Editing an antibody against a Rhodococcus DUF3168 protein

The target is a DUF3168 domain-containing protein from an unclassified Rhodococcus.

Target sequence: MTFPDVLALLCESMTAELGVRTVTDLPPDFTPPIIQVVTIDDIPRDKPFNGRHLRTTVSVDVLYFGLKSGPDPLADLRALAERGSDWLNNWRADGIVVDERTRPVRRPDYNPKVLRYGGVVDFLCKPL

Starting antibody Fv, numbered sequentially along each chain: VH: QVQLKQSDAELVKPGASVKISCKASGYTFTDAVYHWVKQKPEQGLDWIGYIDPDGGDIKYNEKFKDKVTLTADKSSSTASMHLNSLTSEDSAVYFCKRVYLQEQYWGQGTTLTVSS VL: DILMTQSHKFMSTSVGDRVSITCKASQDVHNNLAWYQQKPGRSPKVLIYSASTRDTGVPDRFTGSGSGTDFTLTISNVQSEDLTDYFCQQLYRSPFTFGVGTKLELK

This is the structural model for those sequences.
Amino acid sequence: MTFPDVLALLCESMTAELGVRTVTDLPPDFTPPIIQVVTIDDIPRDKPFNGRHLRTTVSVDVLYFGLKSGPDPLADLRALAERGSDWLNNWRADGIVVDERTRPVRRPDYNPKVLRYGGVVDFLCKPL
Amino acid sequence: QVQLKQSDAELVKPGASVKISCKASGYTFTDAVYHWVKQKPEQGLDWIGYIDPDGGDIKYNEKFKDKVTLTADKSSSTASMHLNSLTSEDSAVYFCKRVYLQEQYWGQGTTLTVSS
Amino acid sequence: DILMTQSHKFMSTSVGDRVSITCKASQDVHNNLAWYQQKPGRSPKVLIYSASTRDTGVPDRFTGSGSGTDFTLTISNVQSEDLTDYFCQQLYRSPFTFGVGTKLELK
Repeated sequence: MTFPDVLALLCESMTAELGVRTVTDLPPDFTPPIIQVVTIDDIPRDKPFNGRHLRTTVSVDVLYFGLKSGPDPLADLRALAERGSDWLNNWRADGIVVDERTRPVRRPDYNPKVLRYGGVVDFLCKPL
Repeated sequence: QVQLKQSDAELVKPGASVKISCKASGYTFTDAVYHWVKQKPEQGLDWIGYIDPDGGDIKYNEKFKDKVTLTADKSSSTASMHLNSLTSEDSAVYFCKRVYLQEQYWGQGTTLTVSS
Repeated sequence: DILMTQSHKFMSTSVGDRVSITCKASQDVHNNLAWYQQKPGRSPKVLIYSASTRDTGVPDRFTGSGSGTDFTLTISNVQSEDLTDYFCQQLYRSPFTFGVGTKLELK
């Protein structure tokens, strides 16, 4: 029995179903829109049984990147982030319970060419 | 206003290769993910794969991995599917589909006929 | 691969009736299911995604229900333009497989 690979499942499912490229590592020449999923923490929630944990919370920072172009680029980014949040709250997968910790809000980015929103999602995981 | 236009029907001989194209208009090509679907004349649908046009992230149905190559050309807003080593089993209608924020737009389909 | 089964290839109905088309997954796909309508010679059109969410512009007479392995598309007050083909597709795990379709015919 192994814990589900939350980031791999998330990247595949969001890309295919939401229709926005979702990655763990931003490519150097990416073009928004893109979603980045970054593990913040992976915290055991139980005492080990037979040397293994049976419950963990994987906390993921979900980062939405938007273009600085078009008539209202911040509105477009908010829409992307809201649709991404809605999708995540309705997403179901084996051994994973989704619990949105924070709604997406504007996040400063060191790269002045991108607009970014971010929200934290907890994935309560059990072995399959 | 939002359109996906696929290339014209193809009649080809076994062993040849073919390229089926899907040109997007009325929206930004790189915003979305493009799926390809095969439909046999007796109505079965097979998911072939998808491509993200920015960076070329591609997922294939293992069934088609050796048959199909997906590409995207940002400058022409065109997603393409290359089929190689054609046989009569490849005769079908092929669709492209654009997905963005769960909204779907389908191309009109391209009929491929492989005849010896 | 997850097998999607639509048990009835053909179903007969009359205009104004209520009809339910079923789709069964070979394993739990949770709510990751879409329903499509396809008219002869045309491309598929999505009706329902996430098992029960209607796509923009889809009439209220189309209702998706179910989760896990058993899914239903219900058409209330069937119209003549509804007498066509319907497919389900799971979007849980690649390959994202389709059902073989159900053709809705005039009784």

Every structure and every effect on binding described here is computed, not measured.

What happens with L to F at heavy position 101 and Y to F at light position 92? Prediction: the mutant scores far below the starting design. In that design, heavy L101 rests against target L80 and R83, while light Y92 touches target A93 and hydrogen bonds to the backbone of D94. The mutant cannot be placed reliably on the target, so its contacts offer no explanation.

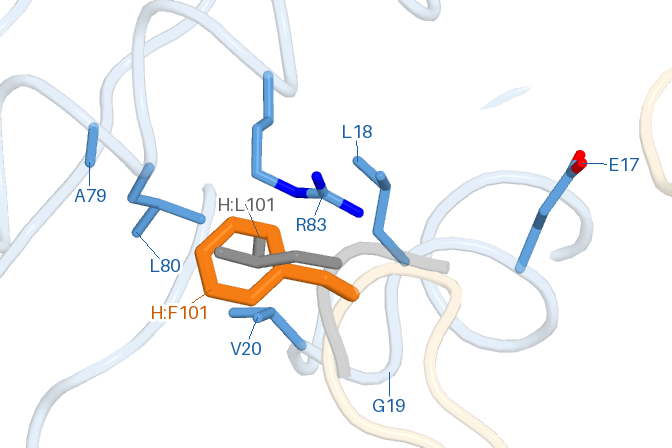
L to F at heavy position 101 near target L18, L80 and R83, with the old side chain gray, the new one orange and target residues blue. The close-ups each come from a single predicted structure, whose polar contacts are dashed; only those that persist from model to model count as bonds in the text.

What about D to E at heavy position 31, with Y to F at light position 92? Prediction: the pair is strongly deleterious. Heavy E31 still touches target P33. Light F92 stays against target A93 but, lacking tyrosine's hydroxyl, loses the hydrogen bond to D94. Both mutants so far share this edit, which makes it a suspect, though it is not tested alone.

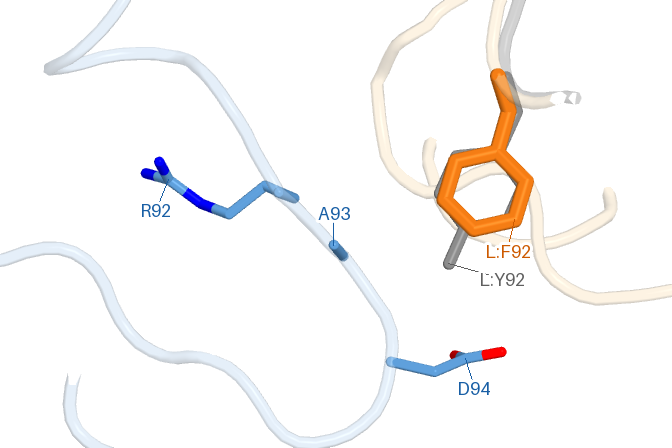
Y to F at light position 92, with target R92, A93 and D94.

How does D to V at heavy position 31 fare with K to E at heavy position 59? Prediction: it comes out behind the starting design. Heavy V31 keeps the contact with target P33. Heavy K59 forms a salt bridge with target E12, whereas E59 puts two negative charges together, the likelier source of the loss.

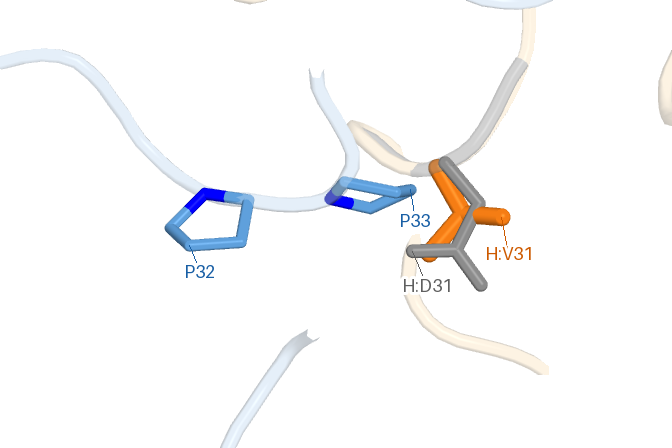
D to V at heavy position 31, with target P32 and P33.

What does Y to K at light position 92 do by itself? Prediction: it improves binding. Lysine gives up tyrosine's contact with target A93 and its bond to the D94 backbone, and forms a salt bridge with D94 instead. This acidic loop residue seems to favor a polar partner, especially a positive one. Light K92 is carried forward.

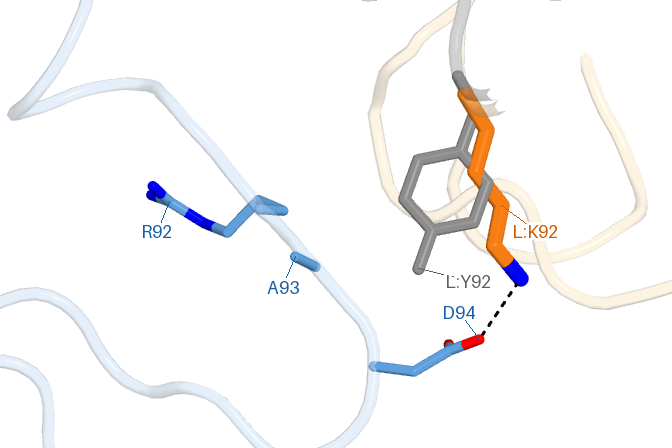
Y to K at light position 92, with target R92, A93 and D94.

What follows from D to Q at heavy position 54 and Q to M at heavy position 102? Prediction: the mutant scores above the best design so far. Heavy Q54 still touches and hydrogen bonds to target T31, but loses aspartate's links to R21, including a salt bridge. Heavy M102 keeps the backbone hydrogen bond with target L18 and lies against L18 and W87, greasy neighbors that may suit methionine. The credit cannot be divided, and both edits stay.

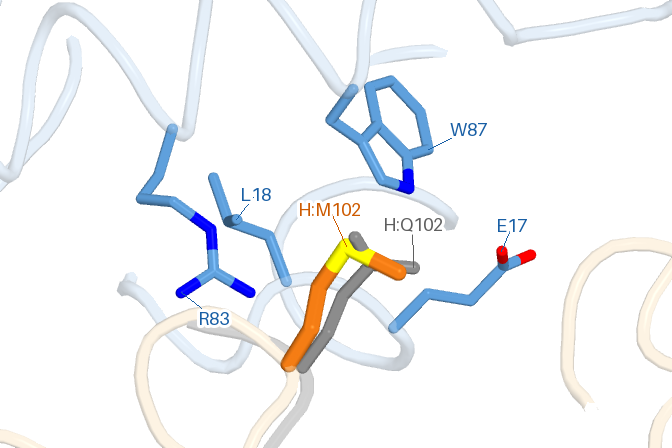
Q to M at heavy position 102, with target E17, L18, R83 and W87.

What if Q to D at heavy position 54 is combined with V to I at heavy position 99? Prediction: binding is impaired. The restored aspartate hydrogen bonds to target R21 and the T31 backbone, but lacks glutamine's close fit against T31. Heavy I99 touches target G19 as valine does. Either the looser fit or the extra bulk could be responsible.

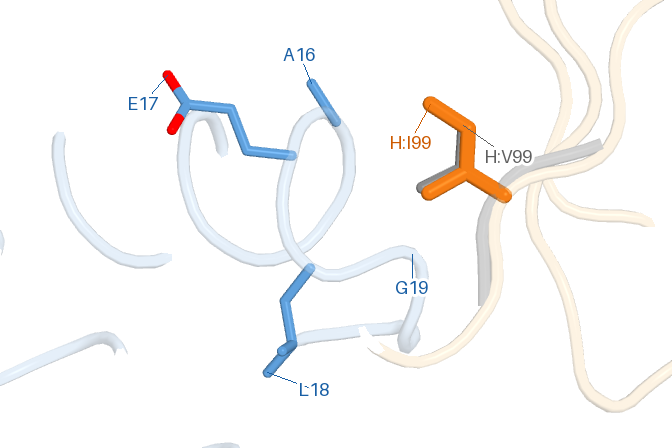
V to I at heavy position 99, with target A16, E17, L18 and G19.

Does D to N at heavy position 31 matter on its own? Prediction: it is neutral, and is not kept. Asparagine sits against target P33 just as aspartate does, suggesting that this contact needs no negative charge.

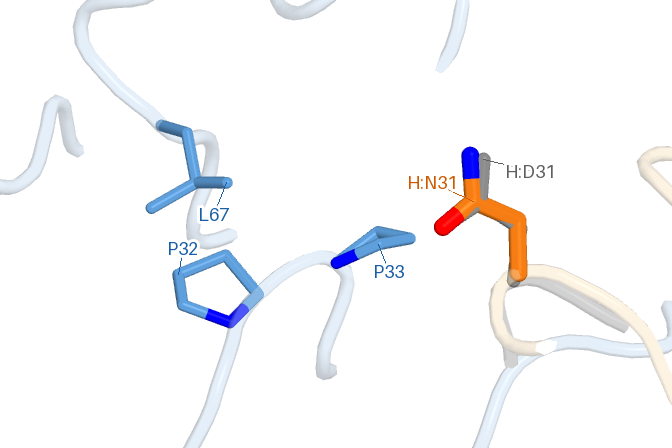
D to N at heavy position 31, with target P32, P33 and L67.

What is the effect of H to Y at heavy position 35? Prediction: the mutant falls far behind the best design so far. Both residues touch target A16 and hydrogen bond to its backbone, while light S94 loses its bond to target E12. The larger ring may crowd the target helix, but the contacts do not explain so large a drop.

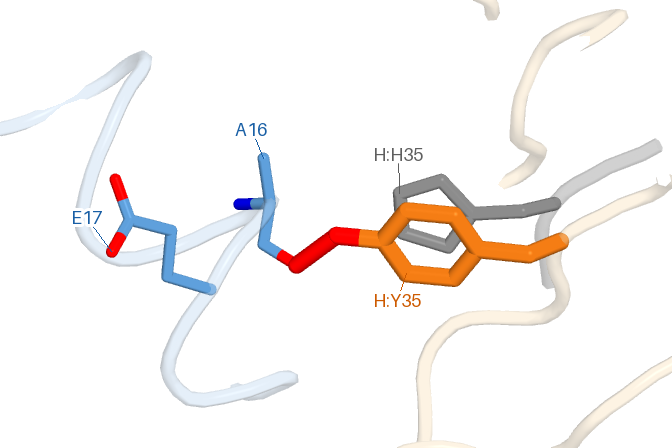
H to Y at heavy position 35, with target A16 and E17.

And S to A at light position 94? Prediction: it scores about level with the best design so far, which stands. Alanine cannot make serine's hydrogen bond to target E12 and only grazes that residue. The bond appears dispensable, so its loss is unlikely to account for the previous result.

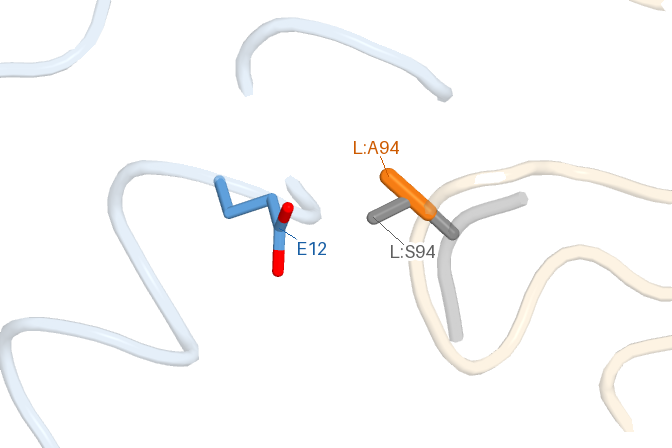
S to A at light position 94, with target E12.

How do G to L at heavy position 55 and L to V at heavy position 101 work together? Prediction: they are deleterious. Where glycine hardly reaches target R21, heavy L55 presses against R21 and P27, and heavy D57 loses its salt bridge to R21. Heavy V101 still touches target L80 and R83 and bonds to L18, but its backbone no longer bonds to R83. Either edit could carry the cost.

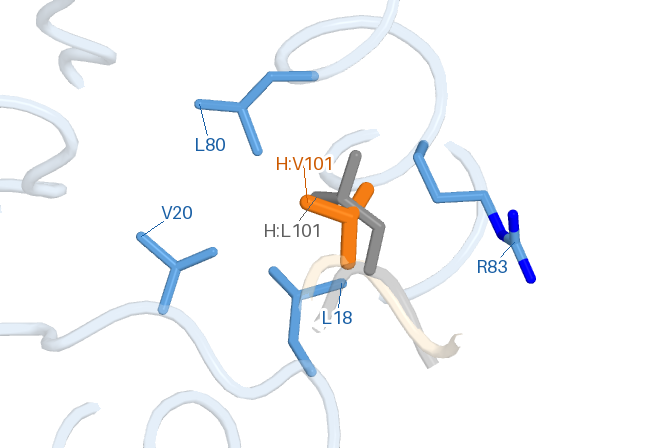
L to V at heavy position 101, with target L18, V20, L80 and R83.

What about Q to I at heavy position 54 with L to H at heavy position 101? Prediction: the mutant scores below the best design so far. Heavy I54 touches target T31 but cannot offer glutamine's hydrogen bond. Heavy H101 keeps its backbone bonds but no longer nestles against target R83, and heavy Y100 loses contact with target V20. Leucine may fit this patch better, though neither edit is isolated.

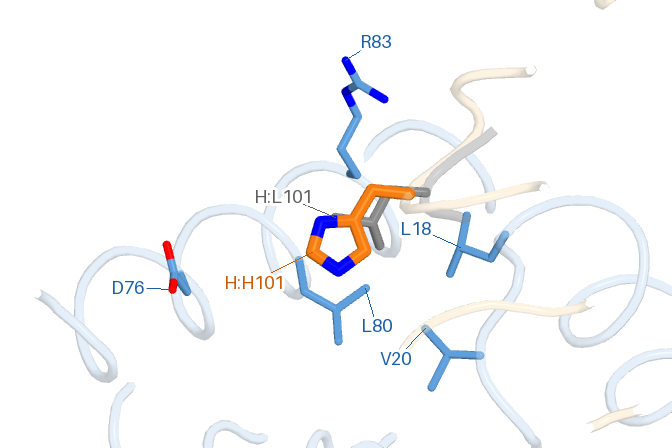
L to H at heavy position 101, with target L18, V20, L80 and R83.

Where do Y to W at heavy position 100 and N to G at light position 32 lead? Prediction: the pair impairs binding. Tryptophan covers target V20 and P33, as tyrosine does. Light N32 hydrogen bonds to the backbone of target R92, whereas glycine makes no lasting contact. The missing side chain is a plausible cause, but so is the larger ring.

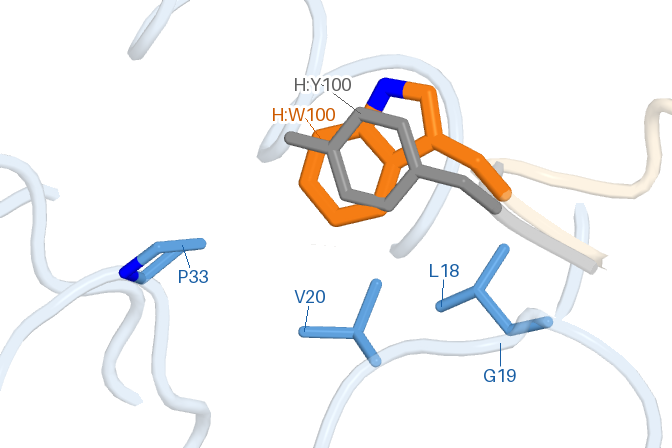
Y to W at heavy position 100, with target L18, G19, V20 and P33.

What happens with D to N at heavy position 31 and M to R at heavy position 102? Prediction: the effect is neutral, and neither edit is kept. Heavy N31 again touches target P33. Heavy R102 loses methionine's side-chain contact with target L18, but keeps the backbone bond and lies against W87. Since N31 is neutral alone, arginine seems tolerated, perhaps because its long stem can stand in for methionine.

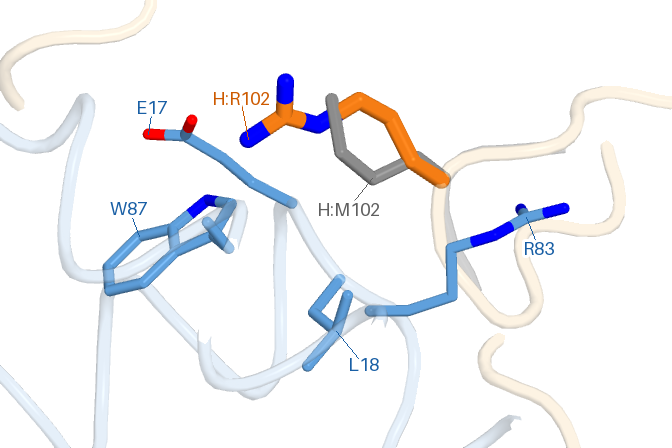
M to R at heavy position 102, with target E17, L18, R83 and W87.

How does D to T at heavy position 31 fare with N to Q at light position 32? Prediction: it comes out about even, leaving the best design so far in place. Heavy T31 keeps the contact with target P33. Light Q32 trades the hydrogen bond to the target R92 backbone for one to E17, so a different polar partner may serve equally well.

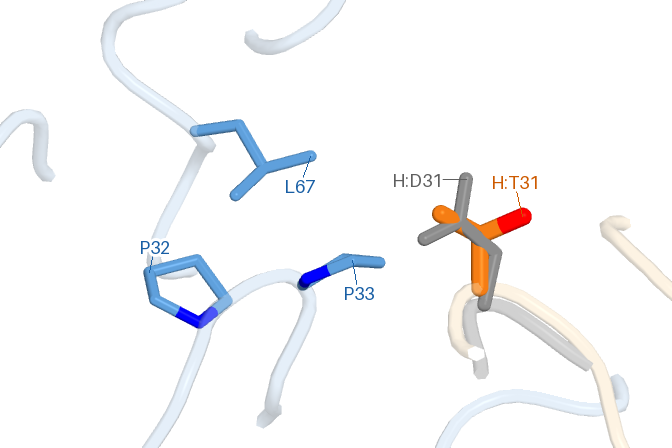
D to T at heavy position 31, with target P32, P33 and L67.

What comes of D to G at heavy position 57 and L to M at light position 91? Prediction: the pair is beneficial, and both edits are kept. Heavy G57 gives up the salt bridge with target R21, although heavy D52 still supplies one. Light M91 lies against target E17, as leucine does, and heavy M102 now reaches E17 too. That contact also appears in mutants that do not improve, so the gain has no clear explanation.

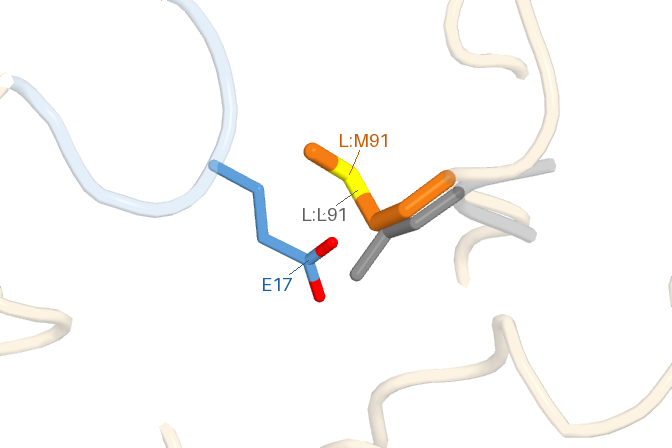
L to M at light position 91, with target E17.

This mutant is the best design overall, carrying heavy Q54, G57 and M102 and light M91 and K92. It is predicted to bind far better than the starting design, with a confidently modelled interface.

Final sequence: VH: QVQLKQSDAELVKPGASVKISCKASGYTFTDAVYHWVKQKPEQGLDWIGYIDPQGGGIKYNEKFKDKVTLTADKSSSTASMHLNSLTSEDSAVYFCKRVYLMEQYWGQGTTLTVSS VL: DILMTQSHKFMSTSVGDRVSITCKASQDVHNNLAWYQQKPGRSPKVLIYSASTRDTGVPDRFTGSGSGTDFTLTISNVQSEDLTDYFCQQMKRSPFTFGVGTKLELK

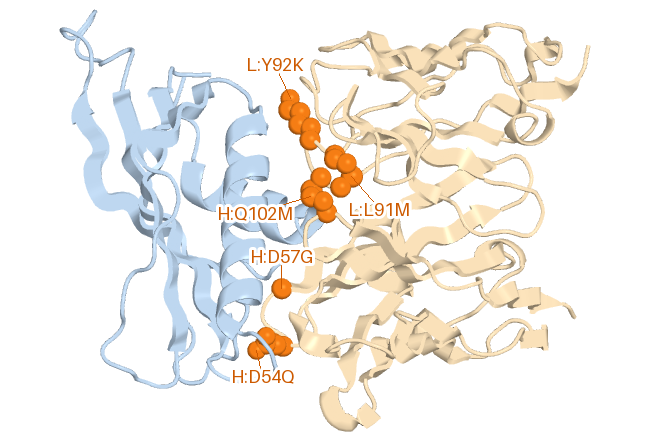
The final complex, with the target pale blue, the binder pale orange and side chains that differ from the start as orange spheres.

So what does this target want from a binder? The predictions favor lysine at light position 92, facing target D94, and histidine rather than tyrosine at heavy position 35, against target A16. These are the clearest lessons, because each rests on a single edit.

Paired edits add more tentative preferences. Heavy positions 101 and 102 hold target L18 through backbone hydrogen bonds, with leucine against L80 and R83 and a long side chain, methionine or arginine, against W87. The best design keeps heavy K59 opposite target E12, heavy D52 opposite R21, heavy Q54 against T31 and light M91 beside E17, along with a polar amide at light position 32.

Heavy position 31 accepts asparagine and apparently threonine, and the hydrogen bond from light S94 and the salt bridge from heavy D57 both look optional. The predictions argue against an acid facing target E12, phenylalanine at light position 92, and added bulk at heavy position 35 or, less certainly, at heavy positions 55, 99 and 100.